Mutations in an antibody Fv modelled against a putative pre-16S rRNA nuclease

The target was a bacterial protein annotated as a putative pre-16S rRNA nuclease, possibly represented here by a single domain.

Target sequence: MAKVLGIDFGKSRIGVALGENPFFAPFAILEGKNWNEVLRVLKKIIEENEISCIVLGIPKKDIIGANSFKEFLKEQISIPIRGLNEDFTSKEALDYSIKMGYSKKSRKHLDDVAACMLLEKFFENYDCKDKS

The site combined a run of largely hydrophobic strand residues, from L18 to L30, with a neighbouring helical face bearing E37, R40, V41, K44, I45, E48 and N49. The binder was an antibody Fv, numbered sequentially along each chain rather than by an antibody convention.

Starting design: VH: EVQLQQSGPELEKPGASVKISCMASGYTFLGDQMNWVKQSNGKSLEWIGNIHPFFGRTRYNQKFKDKATLTVDKSSSTAYMQLKSLTSEDSAVYYCARRSYDTGSVFALDYWGQGTSVTVSS VL: DIVMTQSPATLSVTPGDRVSLSCRASQSVDDFFHWYQQKSHESPRLLIKYASKSVIPSRFSGSGSGSDFTLSINSVEPEDVGVYYCQNDYSFPWTFGSGTKLEIK

A model of the two together, with the target as the first chain:
């Protein structure tokens, strides 16, 4: 099965989840303001975990920002990056976290859980072999 | 507060096996990779390998792939390292250490267990 | 494997001295490079990450990139006695230097 990275894009925070369909888990929350630093971290995660595909959430609130980030990553990262027009509220992420029994480093932010939910949603209808 | 609590000292004979535990608390155990480091002669540090607690996926330094086996128990937030076919060269202090994927702390072993001394005698 | 070469092996100093510890990698590691401090009877402690980012604001600073790195201690105090290790975090296997022992004269 392909190893995948889920990204919940945000201007101040970026949520990251990791998995192999159908198993996904919250992985990290990154500071999102410096895209070059985010890129460094993502490249390292991709290499170390042998990631073969990225699923990036495109939130309704910031379609332009998310697509700009997607293009930024595509210039520097060779594995497929798939967009998903979906976002999840803090309440939805909290309910999901409780349902799944996750223990979290920080209860303030659930961006990594949201990224996990994006992965689950994506693999309901797609896989990484699909063309864009 | 992040804490990594390791099991106590081991005294073993050549040819035996030992299993060292590392119990994690104060963070999301399943999210960060657990690493193991050998310290020989009170100084020399060698990375043994790591395990991703959620996926169980392991990576080993080639030097240790036939010596060490890394596992986790998700329900108790505990990582384990088994050392087999012990020789006097395995006498060392063994540490577990967490590696973070935070943009502020990226890729450093930021929390270490207290160490477990293994002594192999004839 | 990337070999990390530290020098000197032992550094004897007087409190208040400014000192520098050297670490050289056998190939470029960019800034995927960390410093650790280990005091007697303790586990290693992360001191500097990414070559120059201090974990706690302190008398310790790191510099360098690529293959040549320096740890500087602005004004040595007795509590700084211990062994300092550099680490390659660029590629597997991760490797450590042999350490520099810091002593007070």
């Amino acid at each position: 099965m392909a190893k995948v990275l889920g990204i919940d894009f945000g201007k101040s925070r970026i949520g990251v989840a990791l998995g192999e369909n159908p198993f996904f888990a919250p992985f990290a929350i990154l500071e999102g303001k410096n895209w070059n630093e985010v890129l460094r971290v993502l490249k390292k995660i991709i290499e170390e975990n042998e990631i073969s595909c990225i699923v990036l959430g495109i939130p309704k609130k910031d379609i332009i920002g998310a697509n700009s980030f997607k293009e930024f990553l595509k210039e520097q990262i060779s594995i497929p990056i798939r967009g998903l027009n979906e976002d999840f509220t803090s309440k939805e992420a909290l309910d999901y976290s409780i349902k799944m029994g996750y223990s979290k480093k920080s209860r303030k932010h659930l961006d990594d859980v949201a990224a996990c939910m994006l992965l689950e949603k994506f693999f309901e209808n797609y896989d990484c072999k699909d063309k864009s | 507060e992040v804490q990594l609590q390791q099991s106590g000292p081991e005294l073993e004979k050549p040819g035996a096996s030992v299993k060292i535990s590392c119990m994690a608390s104060g963070y999301t155990f399943l999210g960060d990779q657990m690493n193991w480091v050998k310290q020989s002669n009170g100084k020399s540090l060698e990375w043994i390998g790591n395990i991703h607690p959620f996926f169980g996926r392991t990576r080993y330094n080639q030097k240790f792939k036939d010596k060490a086996t890394l596992t986790v128990d998700k329900s108790s937030s505990t990582a384990y390292m088994q050392l087999k076919s012990l020789t006097s060269e395995d006498s060392a202090v063994y540490y577990c250490a967490r590696r973070s994927y935070d943009t502020g702390s990226v890729f450093a072993l930021d929390y270490w267990g207290q160490g477990t001394s293994v002594t192999v005698s004839s | 494997d990337i070999v990390m070469t530290q020098s000197p092996a032992t550094l004897s100093v007087t409190p208040g001295d400014r000192v520098s510890l050297s670490c050289r990698a056998s190939q470029s590691v960019d800034d995927f490079f960390h410093w650790y401090q280990q005091k007697s009877h303790e586990s290693p402690r992360l001191l500097i990450k990414y070559a120059s980012k201090s974990v706690i604001p302190s008398r310790f600073s790191g510099s360098g990139s690529g293959s040549d790195f320096t740890l500087s201690i602005n004004s040595v105090e007795p509590e700084d006695v211990g062994v300092y290790y550099c680490q390659n975090d660029y590629s597997f296997p991760w490797t450590f230097g042999s350490g520099t022992k810091l002593e007070i004269k």

All structures and outcomes described here were computed, and none was tested experimentally. Each design was made from, and compared with, the best design up to that point, termed the incumbent.

1. Heavy-chain H52→K and R57→G were evaluated with light-chain F32→P, and the resulting Fv was predicted to bind more loosely than the incumbent. Heavy-chain H52 had grazed target L18 and F27, while R57 had formed a salt bridge with target E50, hydrogen-bonded to the N49 backbone and lain against K3. Light-chain F32 had rested on target K44. The variant could not be placed reliably on the target, so its contacts were unknown. Losing the arginine and the aromatic ring may have contributed, but the effects were not separable. The starting design remained the incumbent.

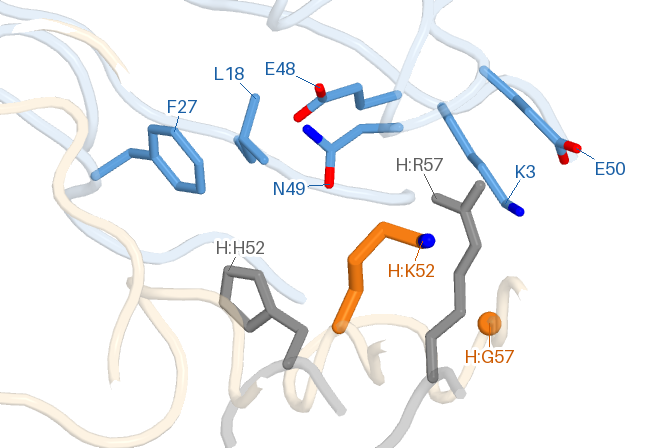
Heavy-chain R57→G and H52→K near target K3, L18, F27 and E48 to E50, with old side chains in gray, new ones in orange and target residues in blue. Each close-up shows one of several predicted models, with close polar atoms joined by dashes; the text goes by what most predictions agree on, which may be fewer bonds.

2. The heavy-chain G31→F variant looked, in the model, like a far better binder than the incumbent. The glycine, in CDR-H1, had only skimmed target P26 and F27. The phenylalanine lay against target A25, P26 and Y102, and heavy-chain F55 added contacts with target E20 and A25. The ring probably covered a nonpolar patch that glycine, lacking a side chain, had left open. The mutation was carried forward.

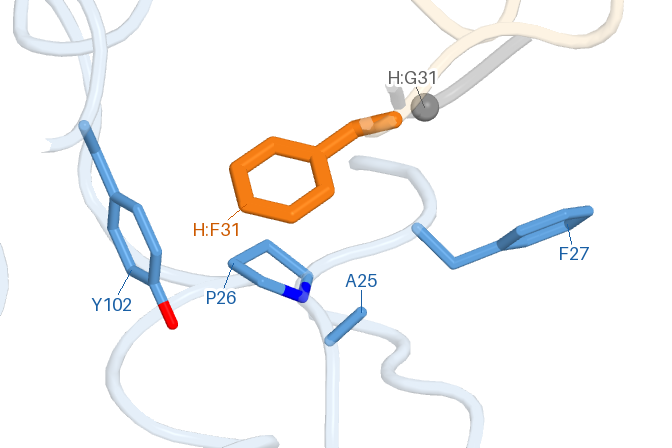
Heavy-chain G31→F with target A25, P26, F27 and Y102.

3. Heavy-chain F55→Q and F107→H, together with light-chain K53→R, were predicted to hurt binding severely. In the incumbent, heavy-chain F55 had covered target L18, G19, E20, F23 and A25, and F107 had met target V41 and I45. Light-chain K53 had made only marginal contact with target E37. No dependable binding geometry emerged for the variant. Placing polar groups against these largely hydrophobic surfaces was a plausible cause, although no single mutation could be blamed. The incumbent was retained.

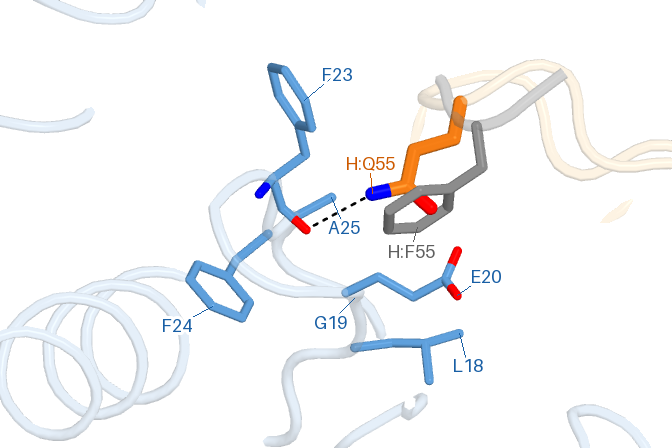
Heavy-chain F55→Q with target L18 to E20 and F23 to A25.

4. With heavy-chain F31→W, the Fv was expected to bind more loosely than the incumbent. Tryptophan touched the same target residues as phenylalanine, namely A25, P26 and Y102, so the contacts did not explain the decline. The larger indole may have fitted the patch less well. Phenylalanine was kept.

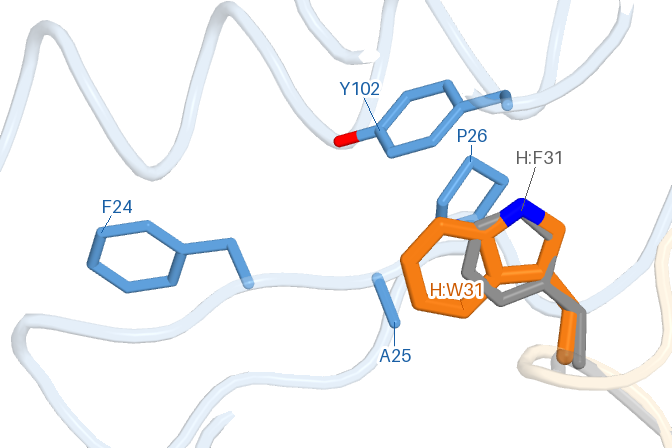
Heavy-chain F31→W with target F24, A25, P26 and Y102.

5. The heavy-chain Y101→F variant was modelled as a better binder than the incumbent. The tyrosine, in CDR-H3, had lain against target F27 and A28, whereas the phenylalanine reached A28, I29, L30 and V41. Nearby, heavy-chain F107 exchanged its contact with target V41 for one with F27. Burying a hydroxyl is costly without a hydrogen-bond partner, and its removal may have let the ring settle among the aliphatic side chains. This design became the incumbent.

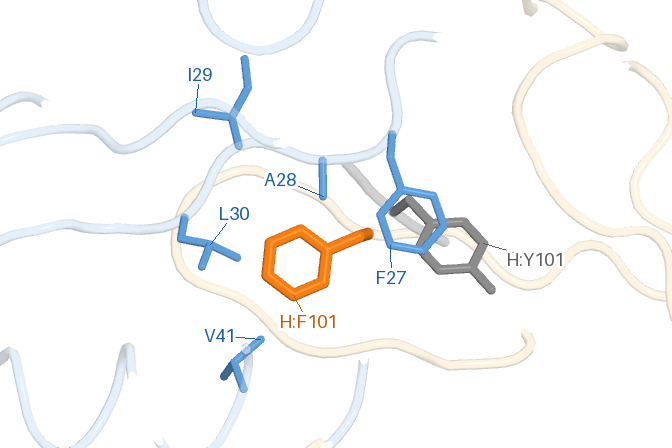
Heavy-chain Y101→F with target F27 to L30 and V41.

6. Heavy-chain T103→S, combined with light-chain D31→T and F32→W, appeared to help predicted binding. Heavy-chain T103 had brushed target I29 and E31, and the serine brushed only E31. At light-chain position 31, a salt bridge with target R40 gave way to a hydrogen bond with the same residue. Light-chain W32 kept the contact with target K44 and extended to V41. Heavy-chain R57 lost its hydrogen bond to the target N49 backbone, and light-chain D89 lost a salt bridge with target K44. Broader coverage of the helix by the indole may have outweighed these losses, but its contribution was not isolated. All three mutations were carried forward.

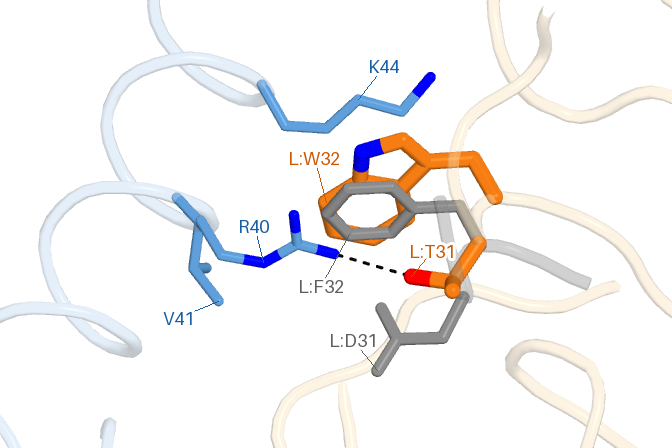
Light-chain F32→W and D31→T with target R40, V41 and K44.

7. When heavy-chain F107→D was evaluated, the result was a looser predicted binder than the incumbent. The phenylalanine had bridged strand and helix through target F27, K44 and I45. Aspartate made no persistent contact, even with the lysine. The rest of CDR-H3 rearranged its contacts: heavy-chain F101 left target I29, L30 and V41 for F27, heavy-chain V106 met target I45, and heavy-chain G104 formed a backbone hydrogen bond with target I29. These gains apparently did not replace a ring that may also have held the loop in position. The mutation was discarded.

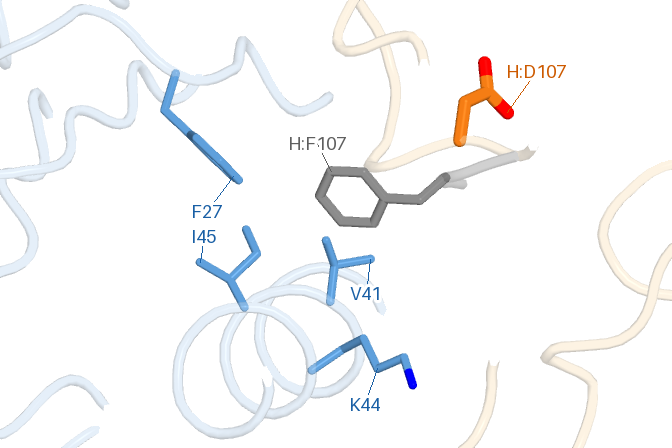
Heavy-chain F107→D with target F27, V41, K44 and I45.

8. The heavy-chain R57→Y variant looked neither better nor worse than the incumbent in predicted binding. In the incumbent, this CDR-H2 arginine had formed a salt bridge with target E20 while lying against the similarly charged K3. Tyrosine kept the K3 contact and hydrogen-bonded to E20, and heavy-chain F55 lost its own contact with that glutamate. Relief of charge repulsion may have roughly offset the weaker interaction with E20. Arginine was retained.

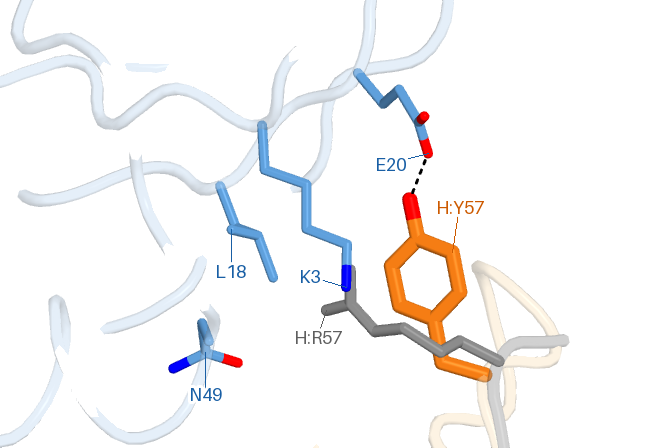
Heavy-chain R57→Y with target K3, L18, E20 and N49.

9. Heavy-chain F101→L and S103→Y, made alongside light-chain D89→I, were computed to hurt binding. Leucine held none of the contacts that heavy-chain F101 had made with target A28, I29, L30 and V41, although the new tyrosine spread across target I29, L30 and E31. Light-chain I89 preserved the backbone hydrogen bond to target K44 and removed a negative charge from beside E48. Heavy-chain R99 traded its salt bridge with target E48 for contacts with F27, heavy-chain V106 gained target A28, and heavy-chain F55 lost target G19. The missing ring at position 101 and the broken salt bridge were plausible causes, but the mutations were not tested separately. None was kept.

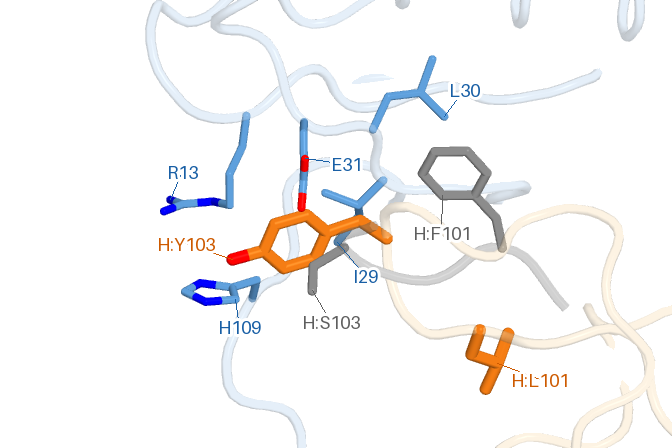
Heavy-chain F101→L and S103→Y with target R13, I29, L30, E31 and H109, the old binder being superimposed on the new pose.

10. Light-chain D30→E gave an Fv predicted to bind about as tightly as the incumbent. Both acids formed a salt bridge with target R40 from CDR-L1. The long, flexible arginine presumably accommodated either side-chain length. Aspartate stayed in place.

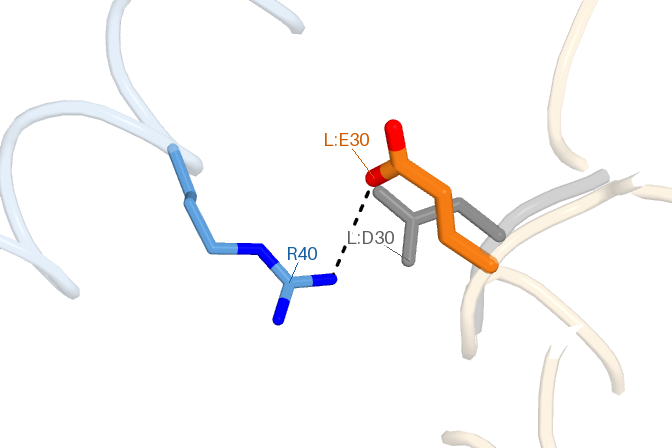
Light-chain D30→E with target R40.

11. The heavy-chain F55→R variant emerged from modelling as a far worse binder than the incumbent. Arginine formed a salt bridge with target E20 and still touched F23, but gave up the phenylalanine's contacts with L18, G19 and A25. Heavy-chain R57 also lost its packing with target K3, and heavy-chain F101 lost target I29. A new ion pair seemed a poor exchange for hydrophobic coverage of the strands, consistent with design 3, in which glutamine occupied this position. The incumbent was unchanged.

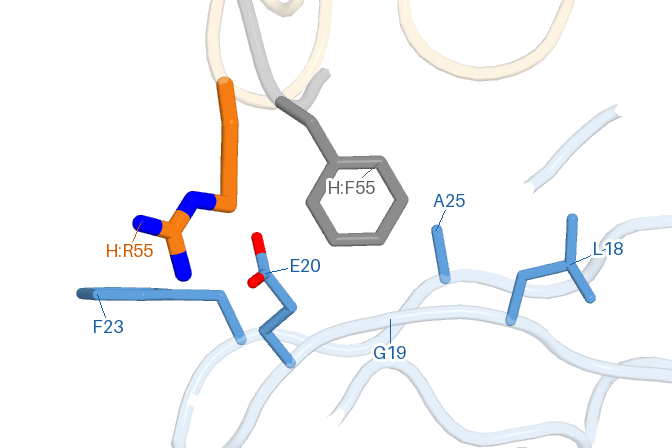
Heavy-chain F55→R with target L18, G19, E20, F23 and A25.

12. Heavy-chain F31→I was predicted to weaken binding. Isoleucine touched target P26 and F27 but did not keep the ring's contacts with A25 and Y102. Heavy-chain T28 picked up target Y102, and heavy-chain R57 gained a hydrogen bond to target N49. Taken with design 4, this suggested that the patch selected for the size and shape of a phenyl ring, and that hydrophobicity alone was insufficient. Phenylalanine was retained.

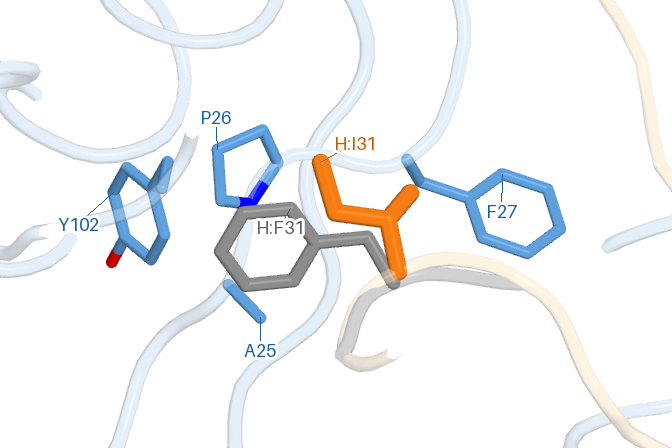
Heavy-chain F31→I with target A25, P26, F27 and Y102.

13. Evaluation of heavy-chain F31→R yielded a looser computed binder than the incumbent. The arginine left target A25, P26 and Y102 and formed a salt bridge with D112, close to the positive charge of target R107. Heavy-chain S105 gained a hydrogen bond to the target E31 backbone. The uncovered patch and the nearby repulsion probably cost more than these polar contacts returned. The mutation was not adopted.

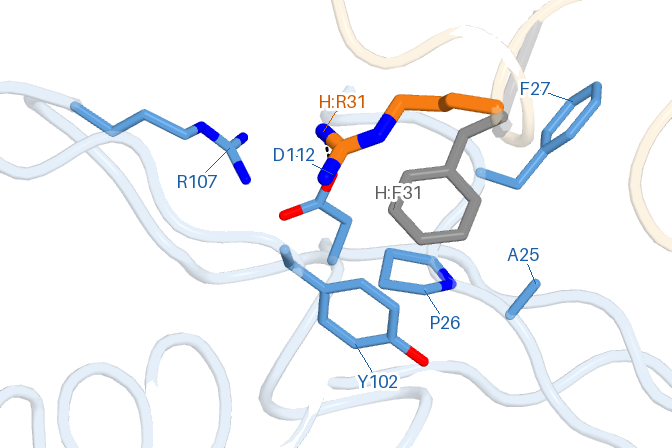
Heavy-chain F31→R with target A25, P26, F27, Y102, R107 and D112.

14. The variant combining heavy-chain F31→R and S103→L with light-chain W32→F looked like a far worse binder in the prediction. The arginine again exchanged target A25, P26 and Y102 for a salt bridge with D112. Leucine met target R13 and I29, where serine had only grazed E31. Light-chain F32 touched target R40 and K44 but lacked the tryptophan's contact with V41, and light-chain D89 regained its salt bridge with target K44. The decline exceeded that of design 13, suggesting a further cost from one or both of the added mutations. The incumbent was retained.

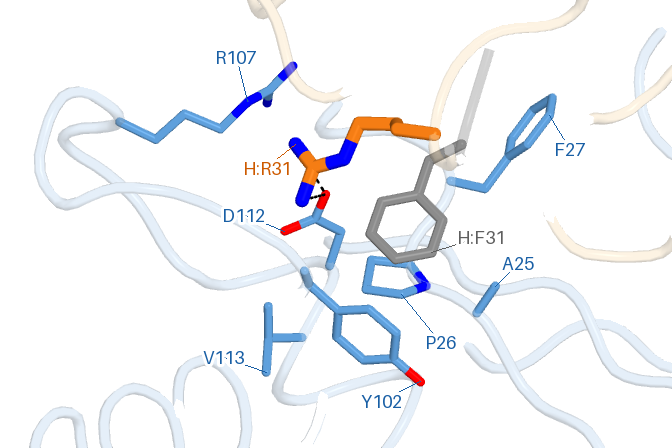
Heavy-chain F31→R with target A25, P26, F27, Y102, R107, D112 and V113.

The best design overall was design 6, carrying heavy-chain G31→F, Y101→F and T103→S and light-chain D31→T and F32→W. Its interface was modelled with confidence, and it was predicted to bind far better than the starting design.

Final design: VH: EVQLQQSGPELEKPGASVKISCMASGYTFLFDQMNWVKQSNGKSLEWIGNIHPFFGRTRYNQKFKDKATLTVDKSSSTAYMQLKSLTSEDSAVYYCARRSFDSGSVFALDYWGQGTSVTVSS VL: DIVMTQSPATLSVTPGDRVSLSCRASQSVDTWFHWYQQKSHESPRLLIKYASKSVIPSRFSGSGSGSDFTLSINSVEPEDVGVYYCQNDYSFPWTFGSGTKLEIK

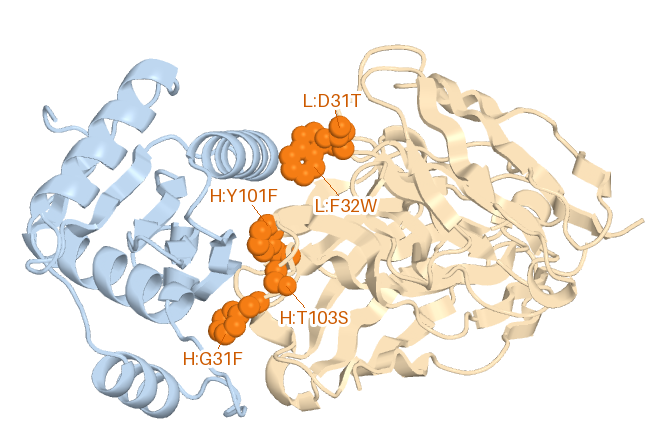
The whole final complex, with the target in pale blue, the binder in pale orange and the side chains that differ from the start as orange spheres.

For this target, the predictions favored phenylalanine at four heavy-chain positions: 31 against target A25, P26 and Y102; 55 across L18 to A25; 101 against A28 to L30 and V41; and 107 between F27 and the helix. Heavy-chain F54 also covered target F23 to A25, but was never varied. Light-chain tryptophan at position 32 was favored over target V41 and K44, though only as part of a combined change.

The polar contacts that were tested singly were more tolerant. Light-chain position 30 accepted either acid opposite target R40, and heavy-chain position 57 accepted arginine or tyrosine opposite target E20. The salt bridge from heavy-chain R99 to target E48 and the hydrogen bonds from light-chain T31 and Y50 to target R40 were present in the best design, but their individual value was not established.

The predictions disfavored charged side chains at heavy-chain positions 31, 55 and 107, even where a new salt bridge formed. They also disfavored tryptophan, isoleucine or glycine at heavy-chain position 31, and the tyrosine hydroxyl at heavy-chain position 101.